Mutational analysis of a minibinder against a putative pterin-4-alpha-carbinolamine dehydratase

Target sequence: MSKLTEQSCESCRADAPQVTDSEKQDLIRQLPDWDIVELDDEPQLRRQFKFRNFAEAQVFTNKVADMAEEEGHHPAILLEYGKVTVRWWTHKIGGLHKNDFIMAARTDQAYQQQE

Starting binder sequence: DYSYRGYEQLKVEEKIDKKGNKYKEIYFKNKNGKYLPMIRYPDKKYPTILIDPDPDYEKIKKYFEYYYQ

This is the structural model for those sequences.
């Protein structure tokens, strides 16, 4: 069984299929700390990450931004004192692609490694 | 440094928090439109910064209204 952390992102064209409800249920089991929320009729993966101070939250924000640039897929990142909220979704398809779940899993790895 | 060089100030909104303190939300747009940082200056000394992959002022405004309810 392939783990999300072992998978690579694929190119996502505007006509790429969104994940099905069945796929969504399977994939979210690997991301127990993430919620699927609907904002402006677009489903998104969202997780809040906590830190001791602003500097550590800023370091994490930069790691996620660097990872996003490397992969060519970008999340929304909200940086507050001691807290970073990351949202993954694929704008061009108006919802969730498997890449969003892969990137969420990599975001979790970045958090664990910073500890 | 919490300011983003190369960004054009899009809009400033003055608001009042739940404690009655005035604060500002300052919206920026870079020349390429790739990231629209928003800097919110609450009654605390540390800003809130948003990096958004598909920046749109009205969409970001709605998100903050939702997030800070």

The target is a putative pterin-4-alpha-carbinolamine dehydratase. Strand 4 of the 69-residue binder pairs with the backbone of target Ile77 and Leu79, while the binder's helix lies across the target's sheet near Leu39, Leu78 and Arg87. All structures and outcomes here are computed predictions, untested by experiment. Each round mutates the baseline, the best binder so far, and mutations carry forward only when they improve on it.

1. The first round combines p.Tyr46Thr and p.Pro47Met in the loop before strand 4. Tyr46 rests against target Phe54 and Tyr81, while Pro47 only grazes the target. The pair is predicted to be highly detrimental to binding. No reliable complex emerges, possibly because aromatic packing and loop rigidity are removed together.

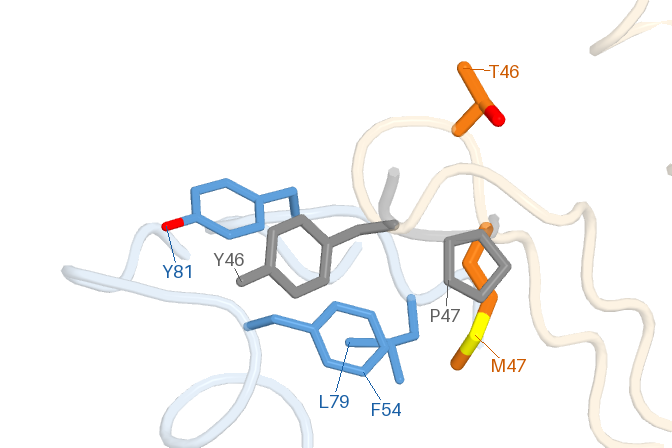
Mutations p.Tyr46Thr and p.Pro47Met near target Phe54, Leu79 and Tyr81, with old side chains gray, new ones orange and target residues blue. These views use one predicted model apiece and draw its polar contacts as dashes; the text counts only contacts that most of the models share.

2. Mutation p.Pro37Lys alters a strand 3 residue without stable target contact, and p.Asp54Tyr replaces a loop residue hydrogen-bonded to target His91. Introducing both greatly raises predicted affinity, giving a new baseline. Tyr54 lies against target Trp89 and His91, while Lys37 makes no lasting contact, suggesting that aromatic packing contributes. Elsewhere, binder Lys62 gains a salt bridge to target Asp40, and binder Tyr67 loses its hydrogen bonds to the target.

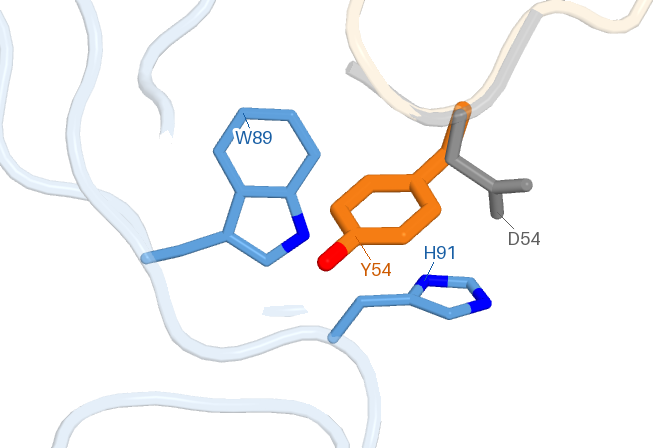
Mutation p.Asp54Tyr with target Trp89 and His91.

3. Mutations p.Thr48Glu in strand 4 and p.Tyr68His in the helix change two neighbors of target Glu80, to which Tyr68 is hydrogen-bonded. Modelled binding is worse than that of the baseline. Glu48 brings a negative charge beside that carboxylate and His68 disengages, so both repulsion and the lost bond may matter.

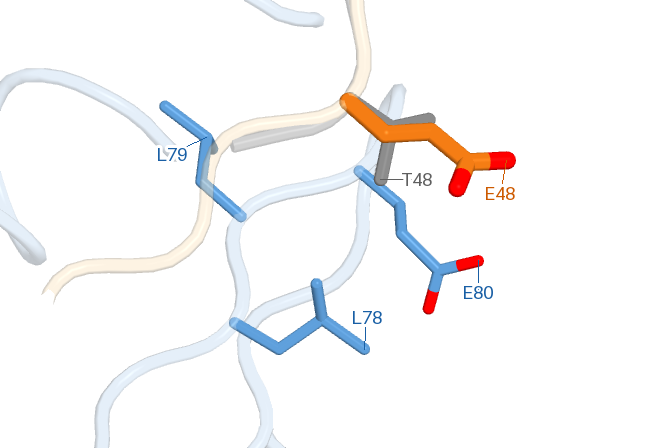
Mutation p.Thr48Glu with target Leu78, Leu79 and Glu80.

4. In the loops, p.Arg5Asn replaces a residue brushing target Asn62, and p.Pro47Tyr one that now rests on target Phe54. According to the prediction, the variant binds far worse than the baseline. Asn5 has no stable partner, while Tyr47 keeps the packing and adds a hydrogen bond to target Gln58. These contacts do not explain the loss; proline may help shape the loop.

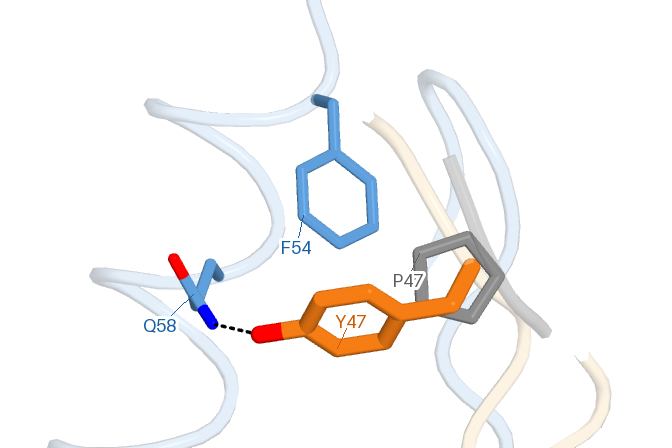
Mutation p.Pro47Tyr with target Phe54 and Gln58.

5. Mutation p.Ile51Ala shortens a strand 4 side chain touching target Ile77, and p.Tyr67Gly removes a helix side chain touching target Arg46. Together they are predicted to be strongly detrimental. Ala51 keeps its backbone hydrogen bond, but both packing contacts vanish. Reduced burial is a likely cause, and glycine may also destabilize the helix.

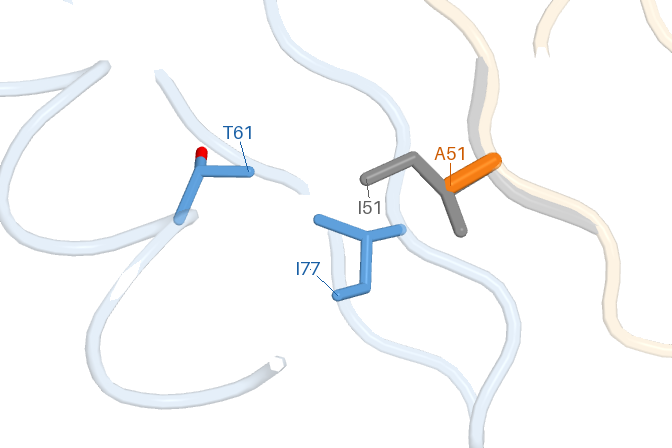
Mutation p.Ile51Ala with target Thr61 and Ile77.

6. This round pairs p.Asn32Arg with p.Thr48Leu. Loop residue Asn32 hydrogen-bonds to target Glu69, and Thr48 touches target Glu80. The mutations lower computed affinity. Arg32 forms a salt bridge with target Glu69 and Leu48 keeps its neighbor, so the contacts offer no clear explanation.

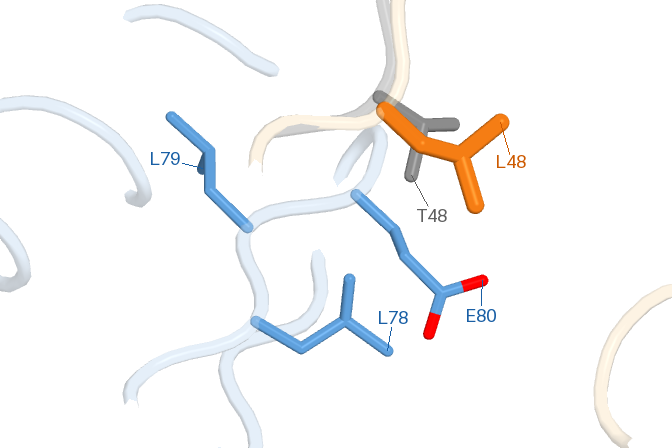
Mutation p.Thr48Leu with target Leu78, Leu79 and Glu80.

7. Mutations p.Pro47Ala and p.Tyr63Gln replace the proline against target Phe54 and a helix tyrosine against target Arg87. Predicted binding is much worse than that of the baseline. The binder cannot be placed with confidence, perhaps reflecting a looser loop and the loss of a ring against the arginine.

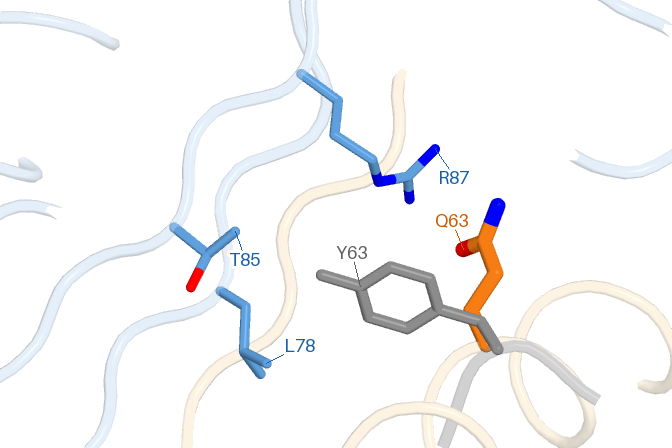
Mutation p.Tyr63Gln with target Leu78, Thr85 and Arg87.

8. In strand 4, p.Ile49Thr changes the residue paired with target Leu79, and p.Leu50His the one touching target Leu78. The variant is predicted to bind about as well as the baseline, which stays unchanged. Both new residues preserve these contacts. Binder Tyr4 gains a hydrogen bond to target Asn62, while binder Phe64 leaves target Leu78. The strand apparently tolerates some polarity.

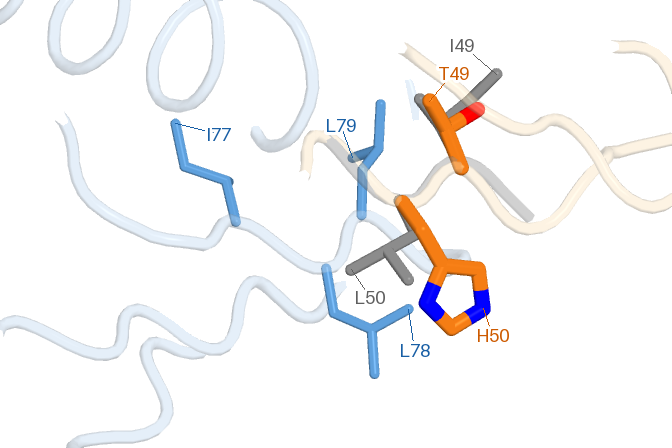
Mutations p.Ile49Thr and p.Leu50His with target Ile77, Leu78 and Leu79.

9. Mutation p.Lys34Gln changes a strand 3 residue against target His74, and p.Ile51Met the partner of target Ile77. The pair is predicted to benefit binding and enters the baseline. Both keep their contacts, and Met51 also reaches target Thr61. Its longer, flexible side chain may fit better between the target's strand and helix, although neither mutation is tested alone.

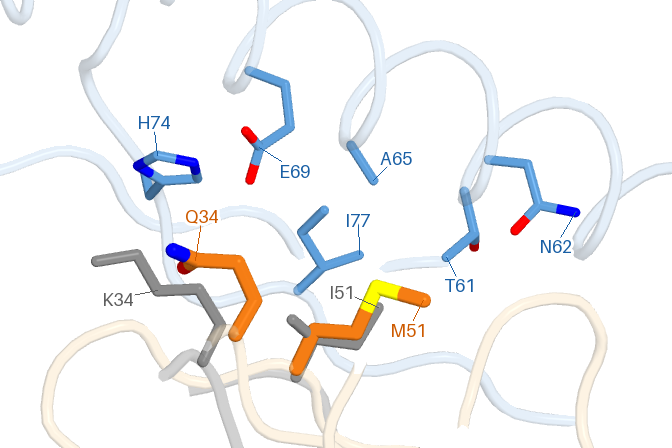
Mutations p.Lys34Gln and p.Ile51Met with target Thr61, His74 and Ile77.

10. Mutations p.Tyr46Ala and p.Leu50Phe alter the ring against target Phe54 and Tyr81 and the leucine against target Leu78. Introducing them lowers expected affinity. Both positions keep their partners, but alanine probably buries less surface, and phenylalanine may fit less well.

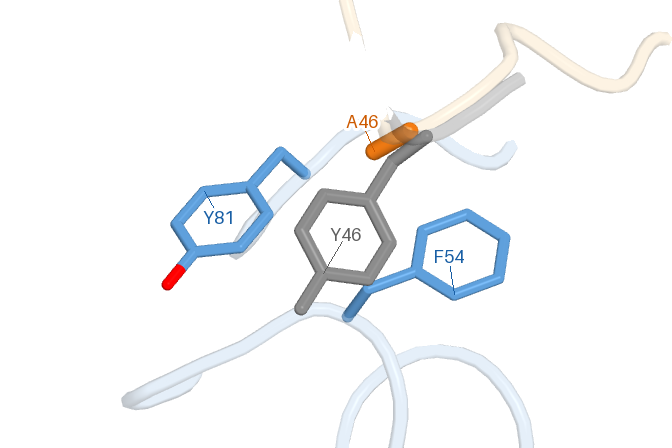
Mutation p.Tyr46Ala with target Phe54 and Tyr81.

11. This round combines p.Thr48Met and p.Ile49Gln. Thr48 now only skims the target, whereas Ile49 packs and pairs with target Leu79. Computed binding falls far below that of the baseline. No dependable pose results. Since threonine is tolerated at position 49, losing β-branched residues, which favor strands, may matter more than polarity.

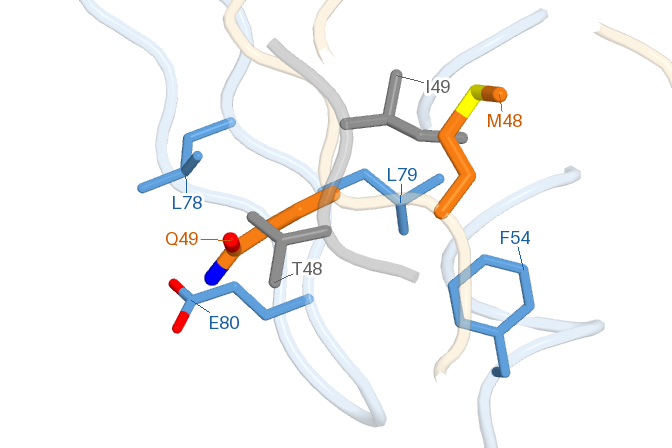
Mutations p.Thr48Met and p.Ile49Gln overlaid on the baseline pose, with target Phe54, Leu78, Leu79 and Glu80.

12. Mutation p.Arg5Pro changes a residue without persistent target contact, and p.Tyr67Glu replaces a ring against target Arg46 and Leu78. According to the prediction, the variant binds better, and it becomes the baseline. Glu67 forms salt bridges with target Arg46 and Arg87, while Pro5 stays unengaged. Charge complementarity is the likeliest reason, though proline could contribute indirectly.

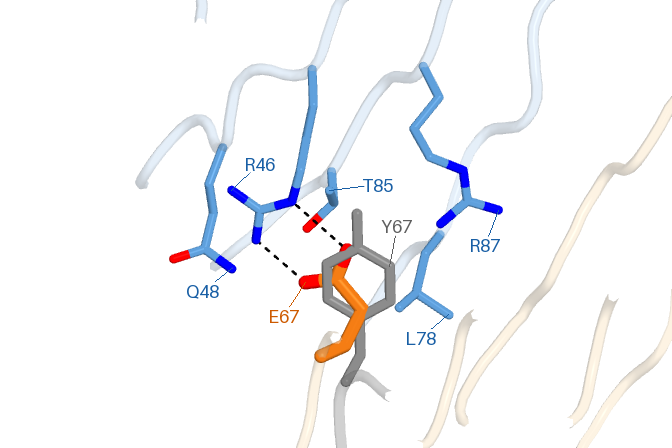
Mutation p.Tyr67Glu with target Arg46, Leu78 and Arg87.

13. Mutations p.Gln34Val and p.Tyr54Asp replace residues against target His74 and His91, respectively. They are predicted to be detrimental to binding. Val34 holds its contact, but the restored Asp54 disengages, and binder Pro53 loses target Ala76 and Trp89. As in round 2, a ring at position 54 seems to help seat this loop.

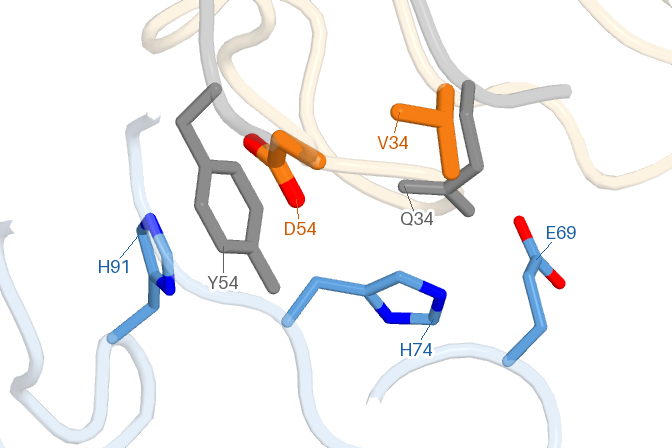
Mutations p.Gln34Val and p.Tyr54Asp with target Glu69, His74 and His91.

14. This round pairs p.Tyr4Asn with p.Tyr46Leu. Tyr4 hydrogen-bonds to target Gln58 and Asn62, and Tyr46 meets target Phe54 and Tyr81. The mutations sharply lower predicted affinity. The binder's placement becomes uncertain. Because a pose survives with Ala46, shortening residue 4 may share responsibility.

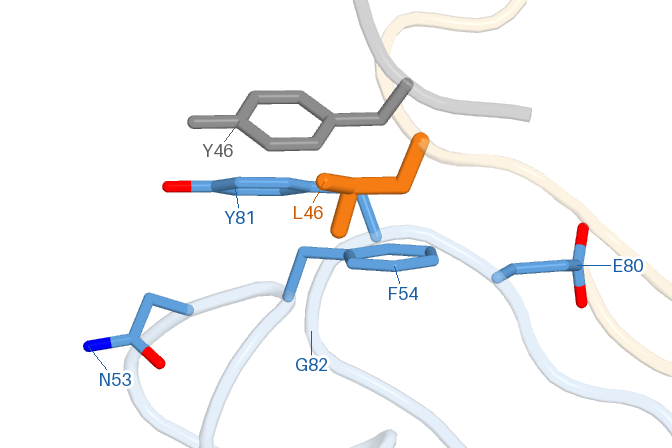
Mutation p.Tyr46Leu overlaid on the baseline pose, with target Phe54 and Tyr81.

15. Mutations p.Ile49Met and p.Met51Tyr change the residues paired with target Leu79 and Ile77. Modelled binding is far weaker than that of the baseline. Local contacts persist, but binder Tyr4 and Asn32 lose their hydrogen bonds to target Asn62 and Glu69. The added bulk may push these loops away from the target's helix.

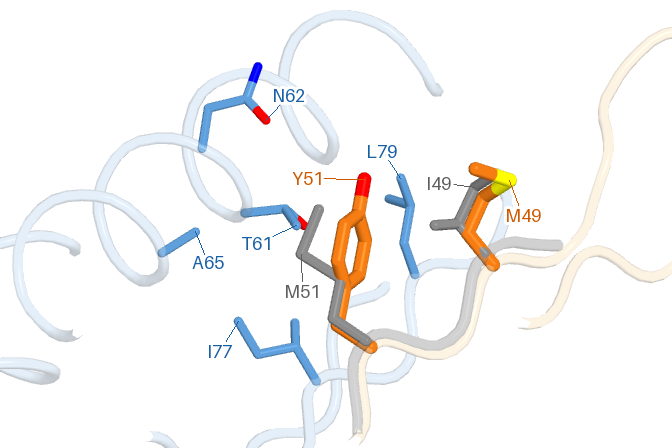
Mutations p.Ile49Met and p.Met51Tyr with target Thr61, Ile77 and Leu79.

16. Mutation p.Asn32Ser shortens the residue bonded to target Glu69, and p.Met51Glu replaces the one against target Thr61 and Ile77. The variant is predicted to bind far worse than the baseline. No convincing complex forms, plausibly because burying a charge beside isoleucine is costly and serine has less reach.

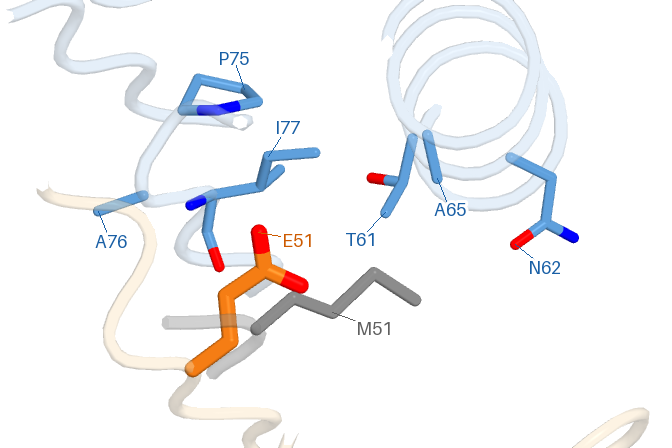
Mutation p.Met51Glu overlaid on the baseline pose, with target Thr61, Ala65 and Ile77.

17. Here p.Asn32Arg accompanies p.Pro53Leu. Asn32 bonds to target Glu69, and loop residue Pro53 nestles among target His74, Pro75, Ala76 and Trp89. The pair is predicted to be detrimental. Arg32 again forms its salt bridge, while Leu53 gains target Ala65 and a backbone bond to Pro75 but loses Ala76 and Trp89. Binder Glu67 also loses its salt bridge to target Arg46, suggesting an unfavorable shift across the interface.

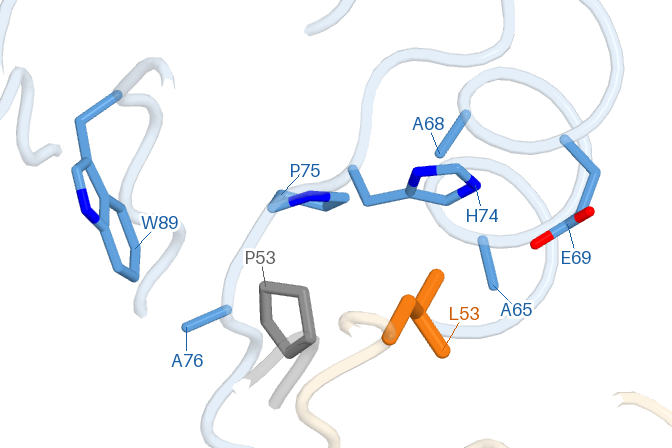
Mutation p.Pro53Leu with target Ala65, His74, Pro75, Ala76 and Trp89.

The best design comes from round 12 and is predicted to bind far better than the starting binder. It carries p.Arg5Pro, p.Lys34Gln, p.Pro37Lys, p.Ile51Met, p.Asp54Tyr and p.Tyr67Glu.

Final binder sequence: DYSYPGYEQLKVEEKIDKKGNKYKEIYFKNKNGQYLKMIRYPDKKYPTILMDPYPDYEKIKKYFEYEYQ

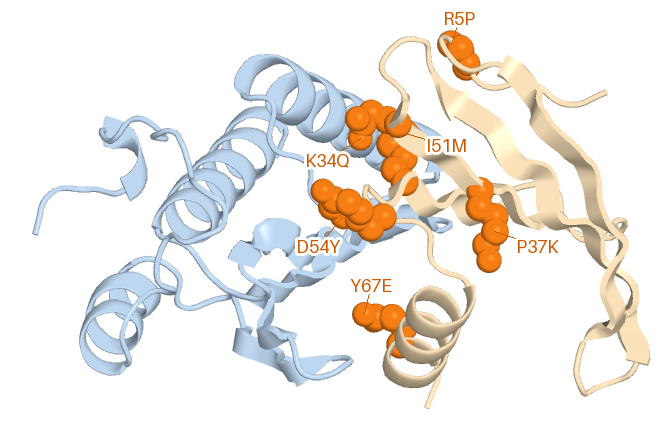
The final complex, with the target pale blue, the binder pale orange and side chains that differ from the start as orange spheres.

Because the mutations come in pairs, preferences at single positions remain inferences. The predictions favor a binder strand paired with target Ile77 and Leu79, carrying a β-branched residue at 49, leucine at 50 (histidine appears tolerated) and a flexible hydrophobic residue such as methionine at 51. At one end, they favor binder Tyr46 and Pro47 against target Phe54; at the other, compact Pro53 and an aromatic residue at 54 near target Trp89 and His91. Binder Tyr4 and Asn32 supply hydrogen bonds to the target's helix. On the binder's helix, the favored arrangement is an acid at 67 facing target Arg46 and Arg87, with tyrosines retained at 63 and 68.

The predictions disfavor tiny, charged or bulky aromatic residues at binder position 51, replacing Thr48 (notably with an acid beside target Glu80), and removing the interface prolines or loop tyrosines. An added hydrogen bond or salt bridge does not by itself ensure better predicted binding.